User: The target is the Rieske iron-sulfur subunit of an actinomycete cytochrome bc1 complex, or possibly one domain of it: MHATRRQALVGTGITLAATAVAGCTTYGDGPAKSDPSDSAGPAPGGGEVIAEVADVPVGSGVIVGDTVVTQPTAGVFKGFSSKCTHKGCTVNEIADGTIHCPCHGSEFNLDGTVAKGPATRPLDAKSVEVEGDSIVLQ

The starting design is a 91-residue minibinder: SPEFKQISKLWDLVEKIGNPEATEFLADLIDEVMEKLSPKDRAKVYEKIRKRLAILAEKYRGKTDPAAMAAFKKELSAIVDELVKEAKAAN

Predicted starting complex, target first:
């Protein structure tokens, strides 16, 4: 449908659906399984893409700038500040299932809670959402 | 990382004293080690701190009064100062 947009109109009211242009490009939706993100509703627009879903290991995570993104279980993503709650150092490694602060050896679980001191408070949470194949900081 | 694991062991020892003030003081000394030494030199210093801290932690186990804490801080500070000097002189 649609070699040109103007032709569509007359008869179709429209149906168009919307659907048809599928043949040309992904419209930002990745593979067919992108519907799950649709139920999050219209997220507030304008979030920064900080990671790709494929780059966040299950049972681990990645650190991007000042944000930690974890995937504690498959399909569940959590975001945190990388600022350690002990004295403000930046965590720099996720290994052996915990997030590591290099300054004094604090460890945080993938849900942001303290696994081992000297830190005593969880990492500050950051809201992240999956949009298509990407993880977006809200 | 190996450095992270070395530091992590120090916390296991200082916790035996049972005083958060000892914990924060060790954190300040670790900051000093990182400021004064390259990563290459730190590994040997952290291992030596661990050995000496094991002895001090038993000496001060459960001793939380101010005089005990002042003595612990003085002893640990002197140990760390000595070890930092040794590491710099070996280069």
């Amino acid at each position: 449908m649609h070699a040109t947009r103007r032709q569509a109109l007359v008869g179709t009211g429209i149906t168009l659906a919307a659907t048809a242009v599928a043949g040309c490009t992904t419209y930002g939706d990745g593979p067919a399984k992108s519907d799950p993100s649709d139920s999050a509703g219209p997220a507030p627009g304008g979030g920064e893409v900080i990671a790709e879903v494929a780059d966040v290991p299950v049972g681990s995570g990645v650190i991007v700038g000042d944000t930690v993104v974890t995937q504690p279980t498959a399909g569940v993503f959590k975001g945190f500040s990388s600022k350690c709650t002990h004295k403000g150092c930046t965590v720099n490694e996720i290994a052996d299932g915990t997030i590591h602060c290099p300054c004094h050896g604090s460890e945080f679980n993938l849900d942001g809670t303290v696994a081992k001191g000297p830190a005593t408070r969880p990492l500050d949470a950051k809201s992240v959402e999956v949009e298509g194949d990407s993880i977006v900081l809200q | 990382s190996p450095e992270f694991k070395q530091i992590s062991k120090l916390w296991d020892l200082v916790e035996k004293i049972g005083n958060p003030e000892a914990t924060e003081f060790l954190a300040d000394l670790i900051d000093e080690v990182m400021e004064k030494l390259s990563p290459k030199d730190r590994a040997k210093v952290y291992e030596k701190i661990r050995k000496r801290l094991a002895i001090l932690a038993e000496k001060y186990r459960g001793k939380t009064d101010p005089a005990a804490m002042a003595a612990f801080k003085k002893e640990l500070s002197a140990i760390v100062d000595e070890l930092v000097k040794e590491a710099k002189a070996a280069n």

Where do they meet?

Expert: The binder's first two helices lie against target loops carrying His86 and Lys87, Pro102 to His104, and Lys116 to Pro118, beside strand residues Gly105 and Glu107. All structures and outcomes here come from evaluating computer-modelled interfaces, not from measurement.

User: In helix 1, the binder's Asp12 forms a salt bridge with the target's Lys116. What does D12N do?

Expert: It is predicted to be neutral, so the starting design remains the incumbent, the best so far. Asn12 hydrogen-bonds to the same lysine, which suggests that an uncharged polar partner is enough here.

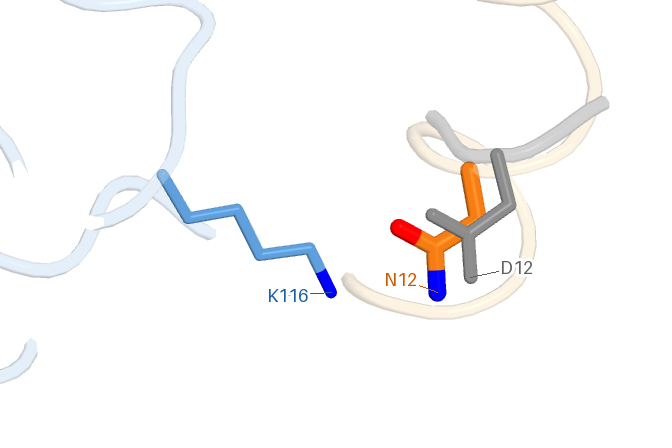
D12N beside Lys116, with the old side chain gray, the new one orange and target residues blue. Throughout, dashed lines are the polar contacts of just the one model drawn; the description keeps to bonds found in a majority of the models.

User: Ala27, in binder helix 2, rests against the target's His104. What about A27E?

Expert: The mutant is far less likely to bind, by the model, and is set aside. No reliable pose emerges. Probably a long, charged side chain cannot fit where a methyl group meets the histidine ring.

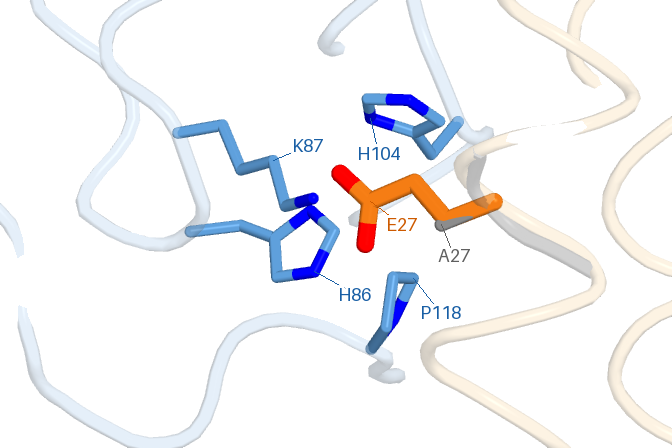
A27E laid onto the incumbent's pose, with the target's His86, Lys87, His104 and Pro118.

User: Further along that helix, Met34 contacts the target's Cys103. How does M34R fare?

Expert: Predicted affinity increases, and this mutant becomes the incumbent. Arg34 still lies against Cys103 and adds hydrogen bonds to the backbone of Pro102 and Cys103. Its guanidinium group suits exposed carbonyls, which may outweigh the loss of a salt bridge between binder Glu24 and target Lys87.

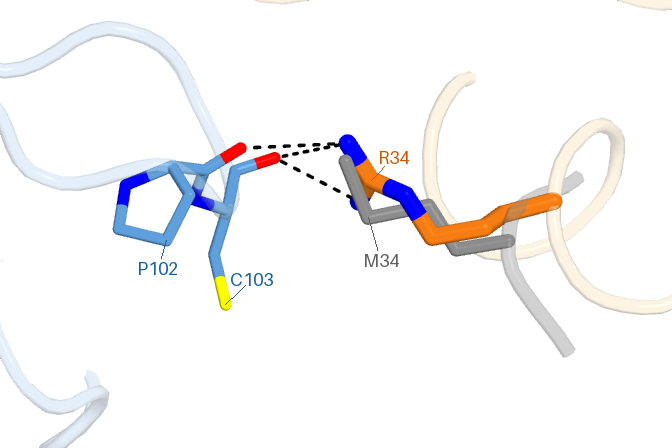
M34R with the target's Pro102 and Cys103.

User: Take W11T/K16L, both in helix 1. Trp11 lies against the target's Pro118, while Lys16 has no lasting target contact.

Expert: The pair is predicted to bind better, and both changes are carried forward. Thr11 hydrogen-bonds to the backbone of target His104 and touches Lys116, while binder Thr23 now meets Pro118. Leu16 stays out of contact. Removing the bulky indole may let the helices settle differently, but the two changes cannot be credited separately.

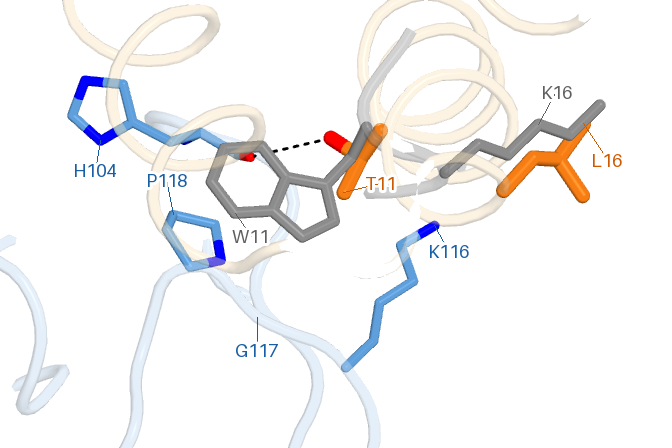
W11T/K16L, with the target's His104, Lys116, Gly117 and Pro118.

User: Asp28 in helix 2 makes a salt bridge to the target's Lys87. What happens with D28A?

Expert: Predicted affinity decreases, so Asp28 stays. Alanine makes no stable contact with the target, and the missing charge pair is the likely cost.

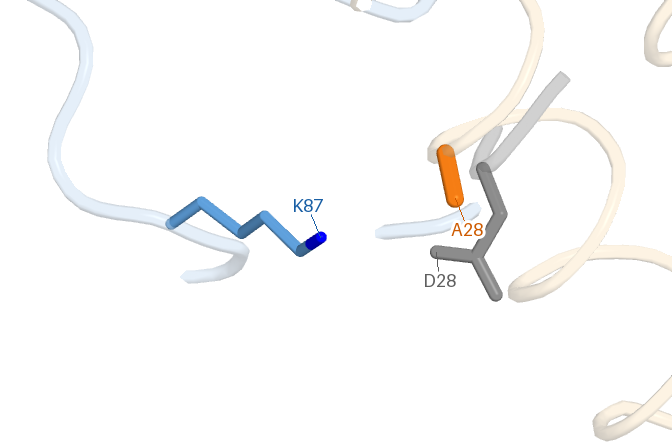
D28A next to the target's Lys87.

User: Phe4, early in helix 1, covers the target's His100, Cys101, Gly105 and Glu107. And F4L?

Expert: This change is predicted to be strongly deleterious and is dropped. Leu4 touches Pro102 instead, and binder Ser1 loses its backbone hydrogen bond to target Glu93. Leucine may fit this surface poorly, though the contacts alone do not establish why.

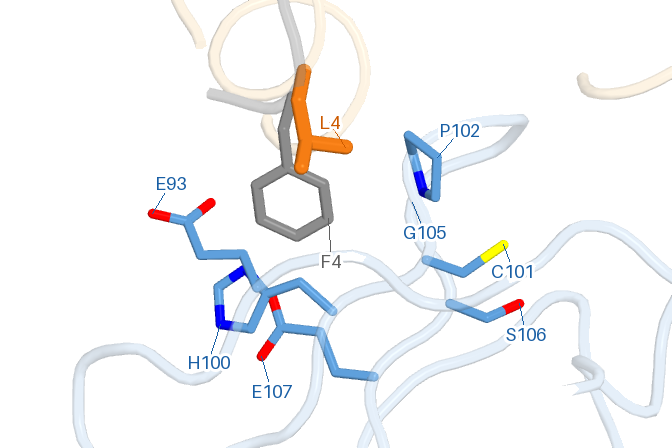
F4L with the target's Glu93, His100 to Pro102, and Gly105 to Glu107.

User: In the incumbent, Asp31 of helix 2 pairs with the target's Lys87, and both hydrogen-bonds to and presses against His104. What does D31Y give?

Expert: A mutant predicted to bind much worse, which is not kept. The model finds no convincing placement for it. Tyrosine removes the charge and puts a large ring where a short carboxylate serves both target residues, and either could be responsible.

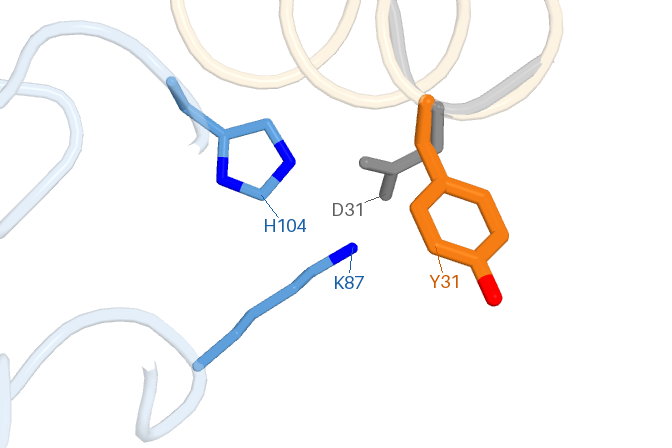
D31Y superimposed on the incumbent's pose, with the target's Lys87 and His104.

User: Back at Asp28, the partner of target Lys87, what about D28I?

Expert: Predicted affinity falls sharply, and the incumbent stands. There is no trustworthy pose to inspect. Like alanine, isoleucine cannot pair with the lysine, and its branched, nonpolar bulk may add a further penalty.

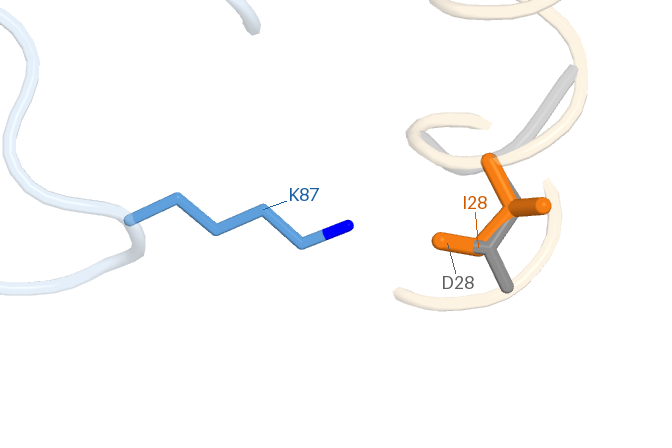
D28I placed on the incumbent's pose, near the target's Lys87.

User: Consider F4Y/D12E. Phe4 sits on the target's His100, Cys101, Gly105 and Glu107, and Asp12 pairs with Lys116.

Expert: By the model, this mutant is less likely to bind, so neither change survives. Tyr4 keeps the ring's contacts and adds a hydrogen bond to Glu107. However, Glu12 only grazes Lys116, and binder Thr11 no longer rests on that lysine. A looser hold on Lys116 could explain the result, although either change may contribute.

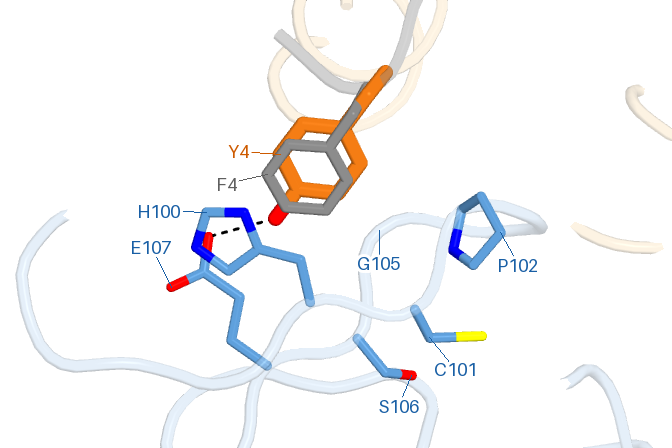
F4Y with the target's His100 to Pro102 and Gly105 to Glu107.

User: What if F4A removes that ring from His100, Cys101, Gly105 and Glu107 altogether?

Expert: Predicted affinity rises greatly, making this the new incumbent. Ala4 touches target Pro102, and binder Glu15 comes to lie against Lys116. Ser1 loses its hydrogen bond to Glu93, and Arg34 its bond to Pro102. A small residue may let helix 1 seat more comfortably. Yet leucine also touches Pro102, with the opposite outcome, so that contact does not explain the gain.

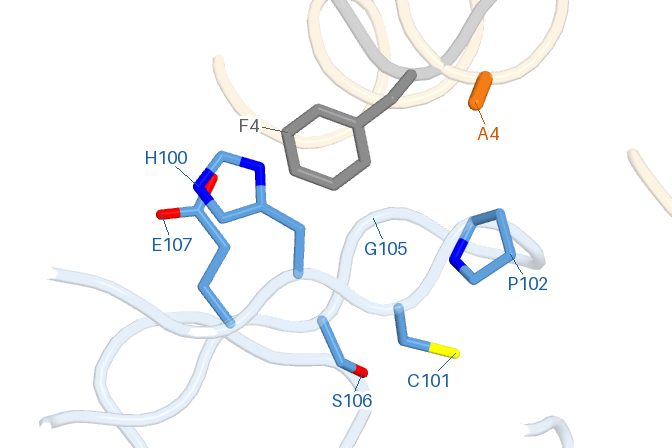
F4A with the target's His100 to Pro102 and Gly105 to Glu107.

User: Binder Ser8 hydrogen-bonds to the target's Lys116, including through backbone, and Asp12 forms its salt bridge there. How does S8R/D12I do?

Expert: It is predicted to bind far worse and is discarded. Arg8 hydrogen-bonds to target His100 and pairs with Glu107, while Ile12 scarcely reaches Lys116 and Thr11 loses contact with it. The new bonds apparently cannot replace the polar grip on that lysine.

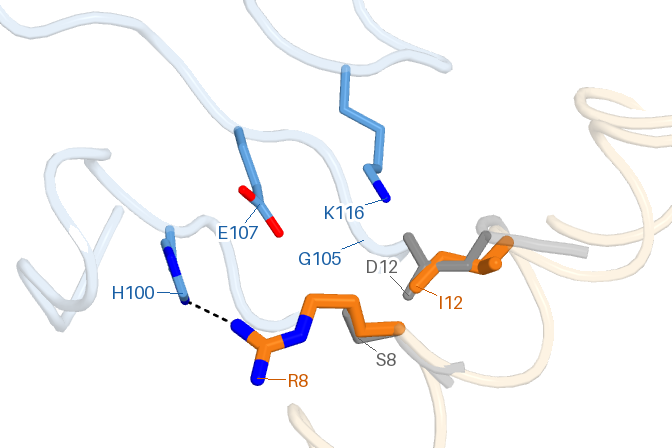
S8R/D12I with the target's His100, Gly105, Glu107 and Lys116.

User: Thr11 hydrogen-bonds to the backbone of target His104 and leans on Lys116. What is the effect of T11M?

Expert: The model makes binding much less likely, so threonine stays. Met11 lies against His104 without the hydrogen bond. Binder Ile7 gains contact with Cys103, but Glu15 leaves Lys116. The longer side chain, lacking a hydroxyl, probably shifts the helix.

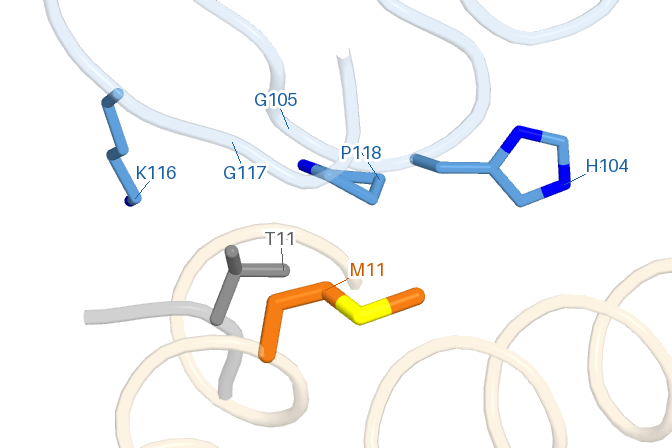
T11M with the target's His104, Gly105 and Lys116 to Pro118.

User: And T11F, replacing the same threonine between the His104 backbone and Lys116?

Expert: That is also predicted to be highly deleterious, and the incumbent is unchanged. Phe11 contacts target His104 and Pro118, but packing is lost between binder Glu15 and Lys116, Glu24 and His86, and Asp31 and His104. The ring seems to disturb both helices, consistent with this position favoring something small and polar.

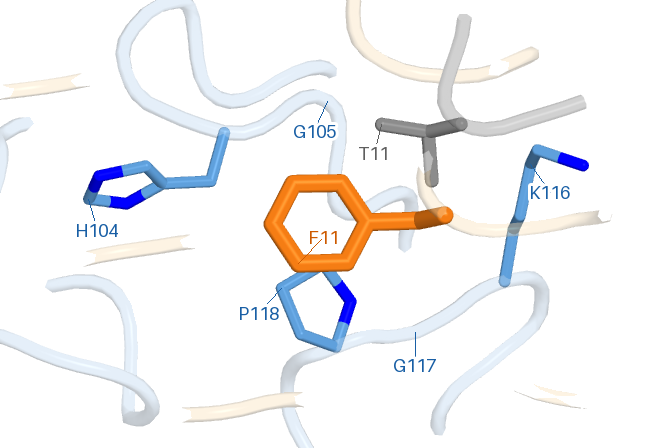
T11F with the target's His104, Gly105 and Lys116 to Pro118.

User: In helix 1, Glu3 has no persistent target contact, and Ala4 touches the target's Pro102. What about E3S/A4F?

Expert: Predicted affinity decreases, and the pair is rejected. Ser3 remains out of contact. Phe4 returns to His100, Cys101, Gly105 and Glu107, and Ser1 regains Glu93, but Glu15 comes off Lys116. The ring is the likelier cause, given the predicted benefit of F4A alone.

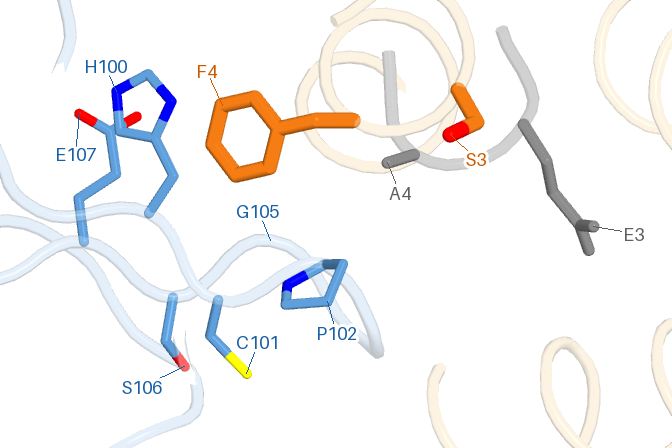
E3S/A4F, with the target's His100 to Pro102 and Gly105 to Glu107.

User: A4F/A70K replaces Ala4, on target Pro102, together with Ala70, which sits in helix 4 without a regular target contact. What is the result?

Expert: This mutant is predicted to bind much worse and goes no further. Phe4 occupies its old patch, and Lys70 makes no lasting contact. Binder Glu24 regains its salt bridge to Lys87 and Arg34 its hydrogen bond to Pro102, yet Thr11 and Glu15 both stop packing against Lys116. Again the ring may hold helix 1 unfavorably, while the share due to Lys70 is unknown.

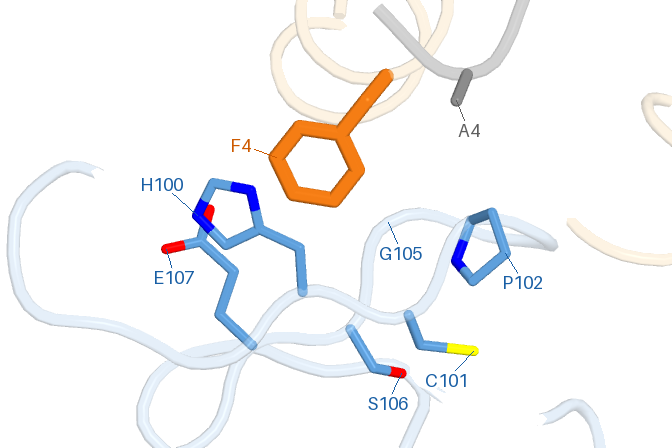
A4F with the target's His100 to Pro102 and Gly105 to Glu107.

User: Glu24 in helix 2 rests on the target's His86 and hydrogen-bonds to it. What does E24S do?

Expert: Predicted affinity is essentially unchanged, and the incumbent keeps its place. Ser24 just brushes target Pro118, so the His86 contact appears dispensable.

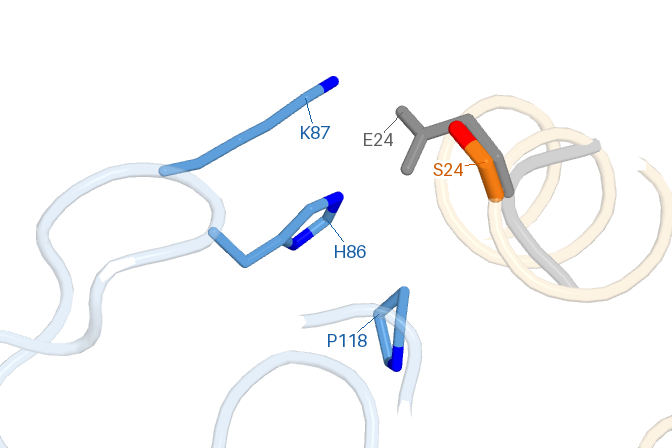
E24S with the target's His86, Lys87 and Pro118.

User: What about S8R/D12Y, replacing the serine that hydrogen-bonds to target Lys116 and the aspartate that pairs with it?

Expert: Binding becomes far less likely, by the model, and the mutant is not adopted. Arg8 only skims target His100, Gly105 and Glu107. Tyr12 hydrogen-bonds to Glu107 and lies against Lys116, while Thr11 loses that lysine. Giving up the polar bonds to Lys116 is again a plausible cause, though neither change is isolated.

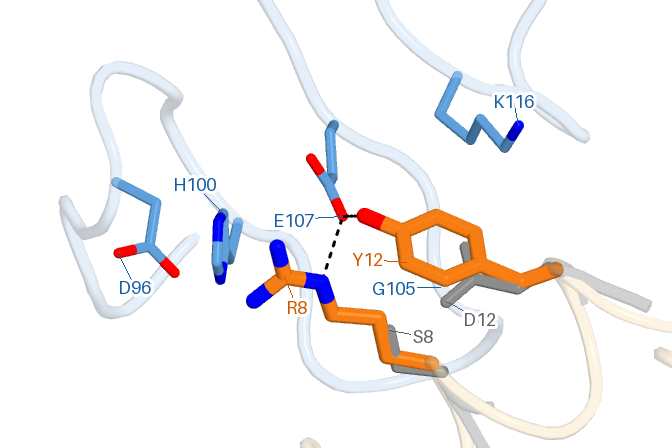
S8R/D12Y with the target's Asp96, His100, Gly105, Glu107 and Lys116.

User: Which design comes out best overall?

Expert: The one carrying F4A/W11T/K16L/M34R, which has a confidently modelled interface and is predicted to bind far better than the start. Its sequence is: SPEAKQISKLTDLVELIGNPEATEFLADLIDEVREKLSPKDRAKVYEKIRKRLAILAEKYRGKTDPAAMAAFKKELSAIVDELVKEAKAAN

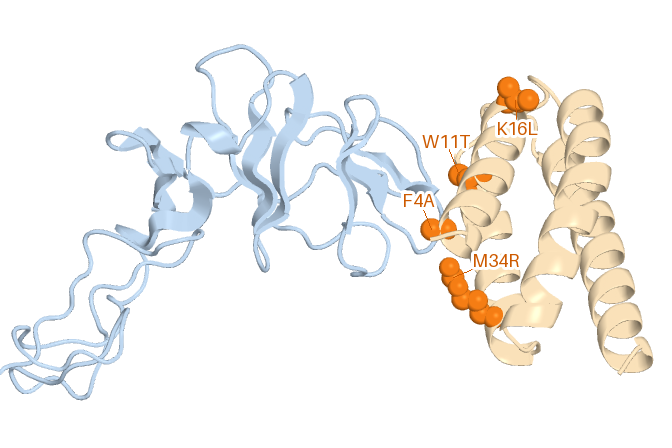
The final complex, with the target pale blue, the binder pale orange and the side chains that differ from the start as orange spheres.

User: So what does this target want from a binder?

Expert: The predictions favor a close fit around the target's His104, flanked by polar partners for its Lys87 and Lys116. On binder helix 2, that means a small Ala27 and a nonpolar Ile30 against the histidine, short acidic side chains at 28 and 31 for Lys87, and Arg34 reaching the Cys103 backbone. Position 24 tolerates serine.

On helix 1, they favor alanine at 4 and a small hydrogen-bonding threonine at 11, with Ile7 resting on His104. Ser8 and either aspartate or asparagine at 12 engage Lys116, with Glu15 alongside, although the case for Ser8 rests only on paired changes.

They disfavor larger side chains at 4 and 11, glutamate at 27, nonpolar residues at 28 and tyrosine at 31. New bonds to Glu107 are also best avoided when they cost contact with Lys116, since every mutant making that trade is predicted to bind worse.